The target is an isochorismatase family protein from Brevundimonas sp.

Target sequence: MTQTPLEIDTSRTALVLVDLQNFTVALPTRPHTGAEVLERAARLAEACRAVGILVILVRVESGAVGLKPLLDQPAQVWDLPPGAHDFPEVLGPKASDVVVTKYNWGGFFGTDLDIQLRRRGIDTLIVGGLVTGIGVDTTVRQAHERGYNQIVLSDGCAGFTAEEHAYCLATIFPRLARLRTTDAALSELSDR

Starting minibinder sequence: MTKEELLQEIMKLFEKMAEKDPELIKQFRQFLKWFGEYANKEQIESLLKILKENPDIDIFSDLI

In silico complex, binder last:
Amino acid sequence: MTQTPLEIDTSRTALVLVDLQNFTVALPTRPHTGAEVLERAARLAEACRAVGILVILVRVESGAVGLKPLLDQPAQVWDLPPGAHDFPEVLGPKASDVVVTKYNWGGFFGTDLDIQLRRRGIDTLIVGGLVTGIGVDTTVRQAHERGYNQIVLSDGCAGFTAEEHAYCLATIFPRLARLRTTDAALSELSDR
Amino acid sequence: MTKEELLQEIMKLFEKMAEKDPELIKQFRQFLKWFGEYANKEQIESLLKILKENPDIDIFSDLI
Repeated sequence: MTQTPLEIDTSRTALVLVDLQNFTVALPTRPHTGAEVLERAARLAEACRAVGILVILVRVESGAVGLKPLLDQPAQVWDLPPGAHDFPEVLGPKASDVVVTKYNWGGFFGTDLDIQLRRRGIDTLIVGGLVTGIGVDTTVRQAHERGYNQIVLSDGCAGFTAEEHAYCLATIFPRLARLRTTDAALSELSDR
Repeated sequence: MTKEELLQEIMKLFEKMAEKDPELIKQFRQFLKWFGEYANKEQIESLLKILKENPDIDIFSDLI
């Protein structure tokens, strides 16, 4: 079954990249490595900037005091080295980018992401990043609850397992978004 | 123990977790190269303690 054209309105669209940071890119992810996701995201971000699509880089500040649910197996607290939370240089941020810091799974919870989008008249999000079943999935669901149209990059994210990633792409994201590979999204932008 | 000895112990635990999956071993080695380059000895000791207490790949999800 062929997919319909995306018909991207550059003035109402933003690229939202979730947690592509030095420490997350280093995580063991599937089916795509952090380096592969980063490479794809960096290419798409440059293409988006070139056509005037807003690029939003979401970062997580791990280790901050926040809501910690009681679990059957308590979460471990990691002590990360300097620079772990920084963006890789290839990604940015560039002068035109927006940076959003989160302390929880989703990009919208407790952040200015929605305000940044609304004040610019954005109604459509292209979403990618790390990891598929946590930060990406939560952000996609939060955006859905807020009425955003979404395009999720099927190879622009990766999970802790291939099964986690495949579940999101097959079962969840098709109900909330249109799915495209990074190359398909790039092709749609270059055809403008 | 020296930083090198601590990193070797961590890699042994990562290799057990990987169950001879060559791609996962490669990713763990790359993670440890990055972590070991920037972490101090106390941070490396903390990671080793975490892995000894819970040698499960799911510990990475606690970062995010």

Every structure and every effect on binding described here came from computation, not experiment.

## Candidate 1: F60D + I64V

Binder Phe60 lay against the target's Leu27, Pro28, Trp78 and Phe160. Ile64, the binder's last residue, touched target Phe23, Val131, Ile134 and Phe160 and hydrogen-bonded through its backbone to Trp105. Substituting both gave a far poorer predicted binder. Asp60 retained only target Phe160, while Val64 shifted to Phe23, Thr24 and Val131, with a backbone hydrogen bond to Gly135. A charge and a shorter side chain probably suited this nonpolar surface badly, though their effects could not be separated.

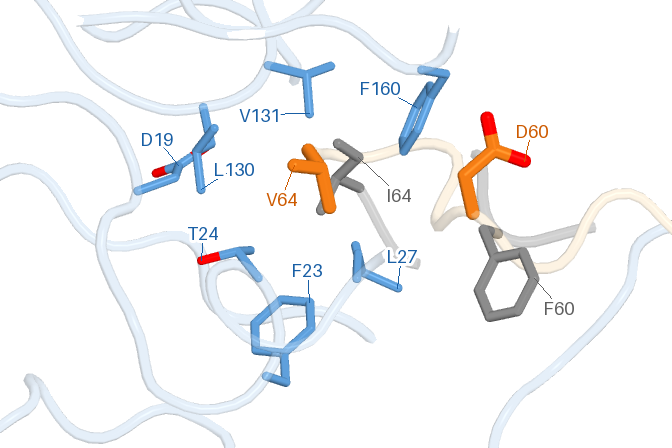
F60D + I64V near target Phe23, Leu27, Val131 and Phe160, with old side chains gray, new ones orange and target residues blue. Here and below, any dashes link polar atoms that lie close in one sampled model; some don't hold up in repeat predictions, and the text doesn't count them.

## Candidate 2: Q27L + E42K

Gln27, in the binder's second helix, touched target Pro28 and hydrogen-bonded to the Thr29 backbone; binder Glu42 had no lasting target contact. Predicted affinity was higher, and this became the working design. Leu27 kept the proline contact without the hydrogen bond, Lys42 stayed off the interface, and binder Glu23 gained a salt bridge to target Arg30. Leucine may have suited the nonpolar proline ring, but neither substitution was tested alone.

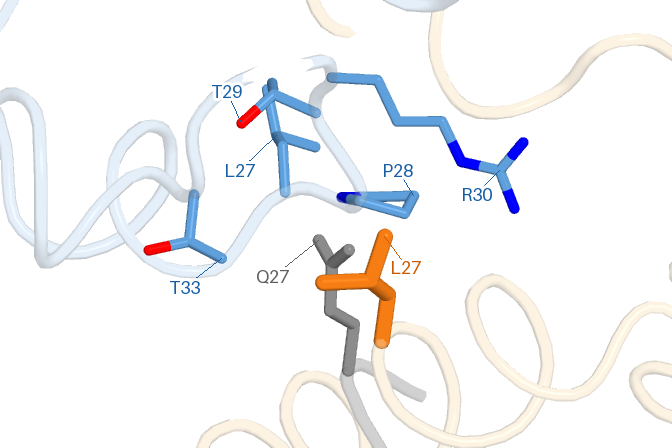
Q27L beside target Pro28, Thr29 and Arg30.

## Candidate 3: Q43K

In the binder's third helix, Gln43 rested on target Asp79 and hydrogen-bonded to it and to the Leu80 backbone. With lysine there, predicted affinity was much lower. Lys43 formed a salt bridge with Asp79 but lost the backbone bond. An exposed charge pair apparently could not replace the amide's specific hydrogen bonding.

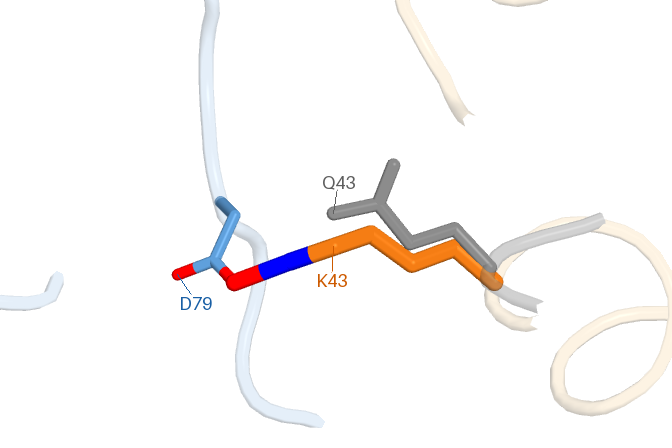
Q43K at target Asp79, with the old binder laid onto the new pose.

## Candidate 4: L63M

Leu63, in the binder's fourth helix, sat among target Phe23, Trp78 and Leu80. The methionine version was a better predicted binder and was carried forward. Met63 kept those neighbours and added a backbone hydrogen bond to target Ser62, while binder Ala39 came into contact with target Pro81. A flexible, unbranched hydrophobic chain may have fitted between the aromatic rings more easily.

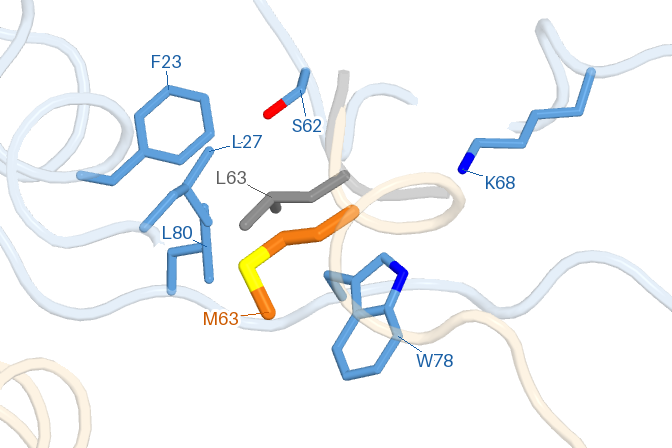
L63M among target Phe23, Ser62, Trp78 and Leu80.

## Candidate 5: D21P

Asp21, in the loop before the binder's second helix, formed a salt bridge with target Arg30. Proline made the design a much poorer predicted binder. Pro21 had no persistent target contact, and binder Glu23 also lost its salt bridge to Arg30. Leaving the arginine without these acidic partners was a likely cause, although proline could also have distorted the loop.

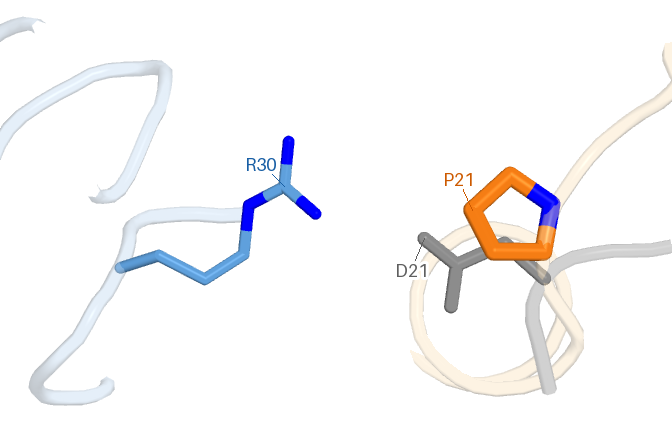
D21P near target Arg30.

## Candidate 6: L27E + M63W

Binder Leu27 touched target Pro28, and Met63 contacted target Phe23, Trp78, Leu80 and, through its backbone, Ser62. Predicted affinity was far lower for the pair. Glu27 kept Pro28 and bonded to the target's Thr29 backbone and Arg30, but binder Glu23 lost that arginine. Trp63 added target Leu27 and gave up Ser62. The glutamate may merely have displaced an existing salt bridge, or the indole may have been too bulky; either substitution could have been responsible.

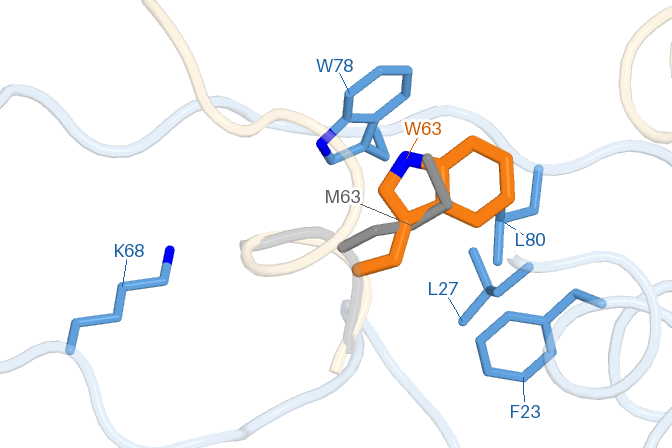
M63W among target Phe23, Leu27, Trp78 and Leu80.

## Candidate 7: A39I + I57D

Ala39, in the loop after the binder's second helix, touched target Pro81, while Ile57 in the fourth helix lay against target Trp78. This candidate was a far poorer predicted binder. It could not be placed reliably on the target, so its contacts were unknown. Crowding at the proline and a charge beside the tryptophan were both plausible causes.

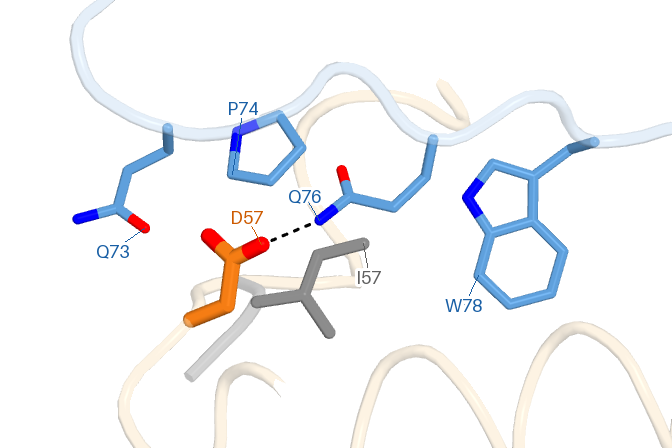
I57D near target Gln73, Pro74, Gln76 and Trp78.

## Candidate 8: F28L

Phe28, in the binder's second helix, rested against target Pro28. Leucine gave higher predicted affinity and joined the working design. Leu28 held the same contact, and binder Met63 now reached target Leu27, although some contacts with target Gln76 and Trp78 disappeared. The smaller side chain may have let the helices settle differently, but the contacts offered no clear explanation.

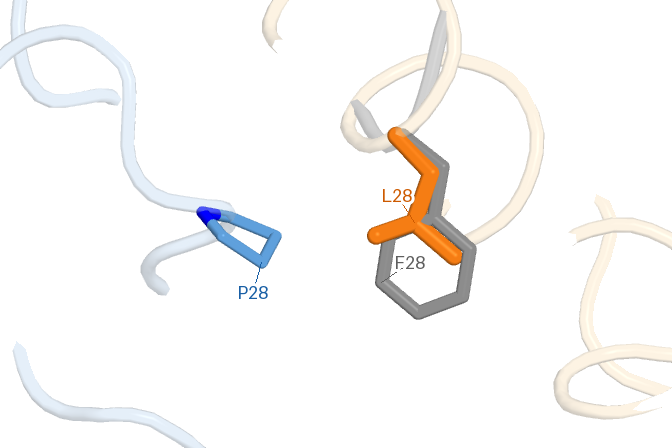
F28L against target Pro28.

## Candidate 9: I64T

By this point binder Ile64 nestled among target Phe23, Leu27, Val131, Ile134 and Phe160. Predicted affinity was much lower with threonine. Thr64 only grazed target Val60, Lys102, Asn104, Trp105 and Ile134. Threonine is branched like isoleucine but smaller and polar, so this pocket seemed to need a larger hydrophobic occupant.

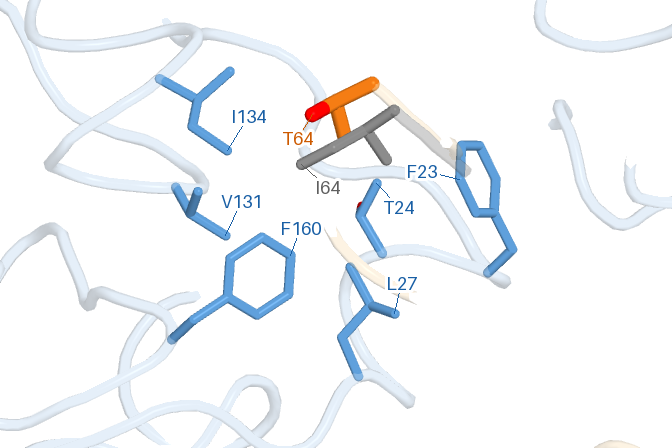
I64T near target Phe23, Leu27, Val131, Ile134 and Phe160.

## Candidate 10: F60Y

Binder Phe60 spanned target Leu27, Pro28 and Phe160. Adding a hydroxyl to its ring produced a poorer predicted binder. Tyr60 kept Pro28 and Phe160 but lost the leucine, and binder Met63 came away from target Phe23. With no hydrogen bond to the target to offset its burial, the hydroxyl probably pushed the ring out of position.

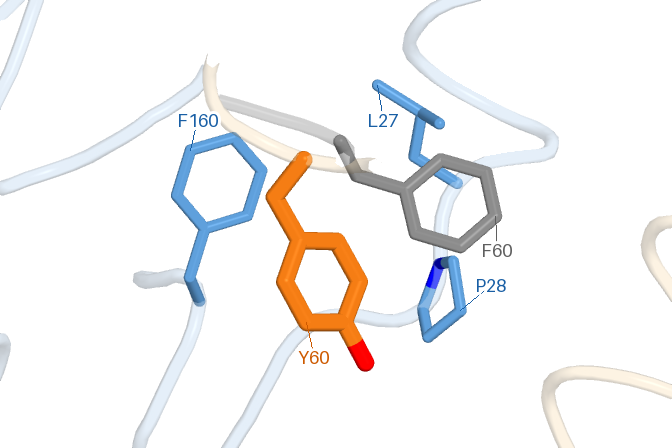
F60Y beside target Leu27, Pro28 and Phe160.

## Candidate 11: F35E

Phe35, in the binder's second helix, leaned on target Pro81. The glutamate candidate had far lower predicted affinity. No dependable bound arrangement emerged. Aromatic rings pair well with proline, whereas a carboxylate would lose that packing and might be repelled by nearby target Asp79. The binder's own fold may also have suffered.

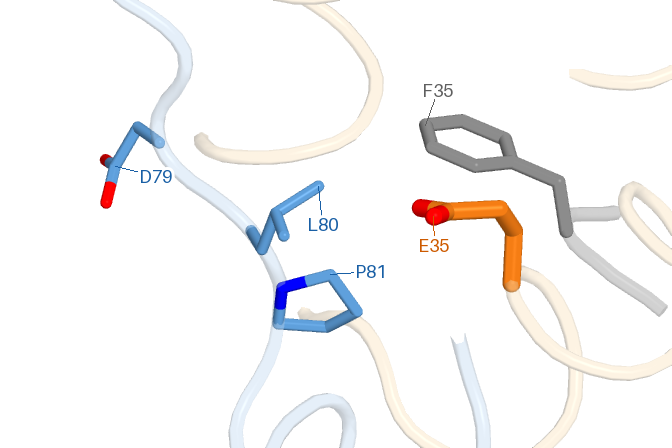
F35E near target Asp79, Leu80 and Pro81.

## Candidate 12: Y38K + I64L

Binder Tyr38 touched target Pro81, and Ile64 occupied the pocket of target Phe23, Leu27, Val131, Ile134 and Phe160. Predicted affinity was about the same, so the working design stayed as it was. Lys38 and Leu64 each kept their predecessor's contacts. The pocket appeared to accept another hydrophobic side chain of equal size, unless the substitutions offset each other.

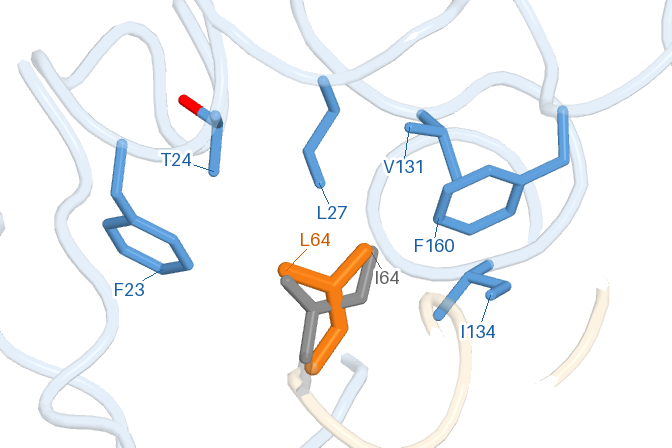
I64L among target Phe23, Leu27, Val131, Ile134 and Phe160.

## Candidate 13: M63N

Binder Met63 packed among target Phe23, Leu27, Trp78 and Leu80. With asparagine, the design was a poorer predicted binder. Asn63 touched target Val77 and Trp78 and hydrogen-bonded to Ser62 and Trp78, but no longer reached Phe23, Leu27 or Leu80. The new polar bonds apparently did not repay the lost hydrophobic packing.

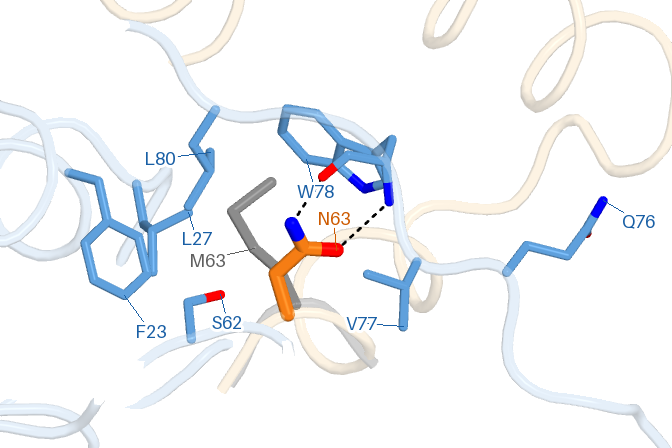
M63N near target Phe23, Ser62, Val77, Trp78 and Leu80.

## Candidate 14: S46N

Ser46, in the binder's third helix, only brushed target Val77 and Asp79. Asparagine left predicted affinity essentially unchanged and was not kept. Asn46 hydrogen-bonded to the backbone of both residues and lay against Asp79, while binder Met63 lost target Leu27. Bonds at an exposed edge may have gained little because they replaced bonds to water.

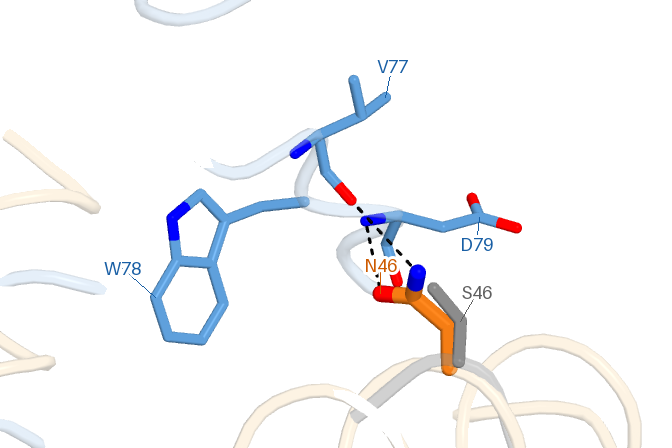
S46N beside target Val77, Trp78 and Asp79.

## Candidate 15: N54Q

Asn54, in the loop before the binder's fourth helix, hydrogen-bonded to target Gln73. The glutamine version was a comparable predicted binder and did not replace the working design. Gln54 rested on Gln73 and hydrogen-bonded to target Gln76 instead. The longer amide seemed simply to trade one polar partner for another.

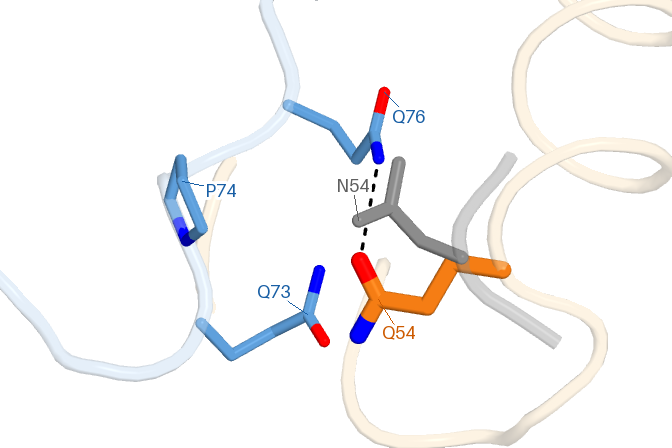
N54Q near target Gln73, Pro74 and Gln76.

## Candidate 16: A39V

Binder Ala39 presented its methyl group to target Pro81. Predicted affinity was far lower with valine. Val39 made no consistent target contact, binder Phe35 also lost Pro81, and binder Gln43 stopped packing against target Asp79. A branched side chain probably did not fit this turn, which would also be consistent with the earlier candidate carrying A39I.

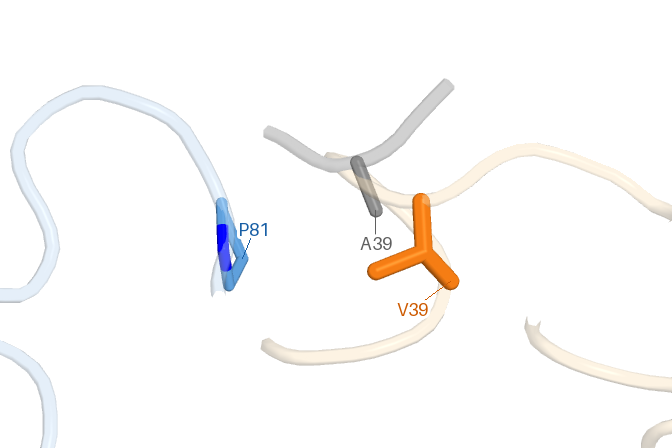
A39V next to target Pro81.

## Candidate 17: Q43I

Binder Gln43 still lay against target Asp79, hydrogen-bonding to it and to the Leu80 backbone. Isoleucine gave a poorer predicted binder. Ile43 touched Asp79 but had no polar group to offer. Like lysine, it lost the bond to Leu80, suggesting that the amide mattered more than simply filling the space.

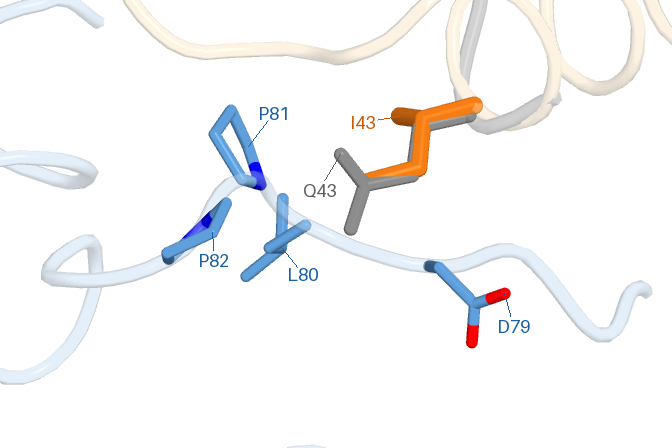
Q43I near target Asp79, Leu80 and Pro81.

## Candidate 18: Y38K

Tyr38, at the end of the binder's second helix, touched target Pro81. With lysine as the only substitution, predicted affinity held level, and the working design was retained. Lys38 kept the contact, presumably through the hydrocarbon part of its side chain. This also suggested that I64L had been roughly neutral in Candidate 12.

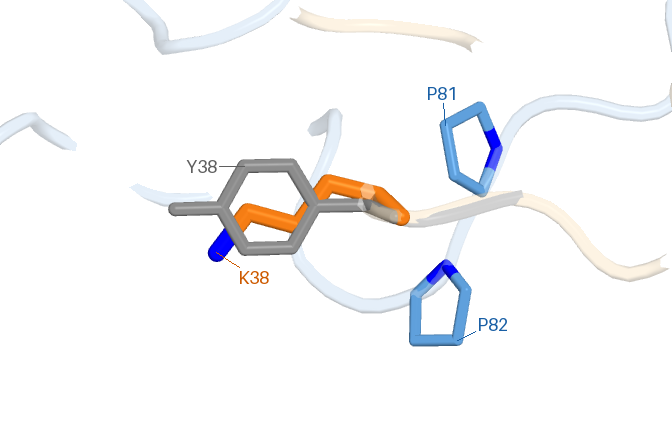
Y38K beside target Pro81 and Pro82.

## Final design

The best design was Candidate 8, which carried Q27L + F28L + E42K + L63M. It was a far better predicted binder than the starting design, and its interface was modelled with confidence.

Final sequence: MTKEELLQEIMKLFEKMAEKDPELIKLLRQFLKWFGEYANKKQIESLLKILKENPDIDIFSDMI

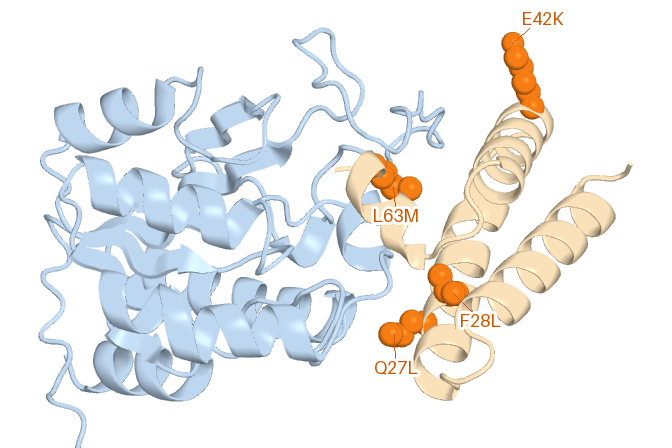
The whole final complex, with the target pale blue, the binder pale orange and side chains that differ from the start as orange spheres.

## What the predictions favored

The predictions favored hydrophobic side chains at the binder's C-terminal end, against target Phe23, Leu27, Trp78, Leu80, Val131, Ile134 and Phe160. That meant phenylalanine rather than tyrosine at binder position 60, methionine ahead of leucine at 63, and isoleucine or leucine at 64. Polar replacements at these positions lowered predicted affinity.

Against target Pro28, leucine was preferred to phenylalanine at binder position 28. Leucine also served at 27, although it arrived together with E42K. Around target Pro81, the predictions favored keeping binder Phe35 and a small residue at 39, while 38 accepted tyrosine or lysine.

The polar contacts most worth keeping were binder Asp21 with target Arg30, and binder Gln43 with target Asp79 and the Leu80 backbone. Adding or exchanging hydrogen bonds at binder positions 46 and 54 brought no predicted gain. The changes to avoid were charges or hydroxyls in the tightly packed nonpolar patches, branched residues at binder position 39, proline at 21, and giving up packing or an established hydrogen bond for a new polar contact.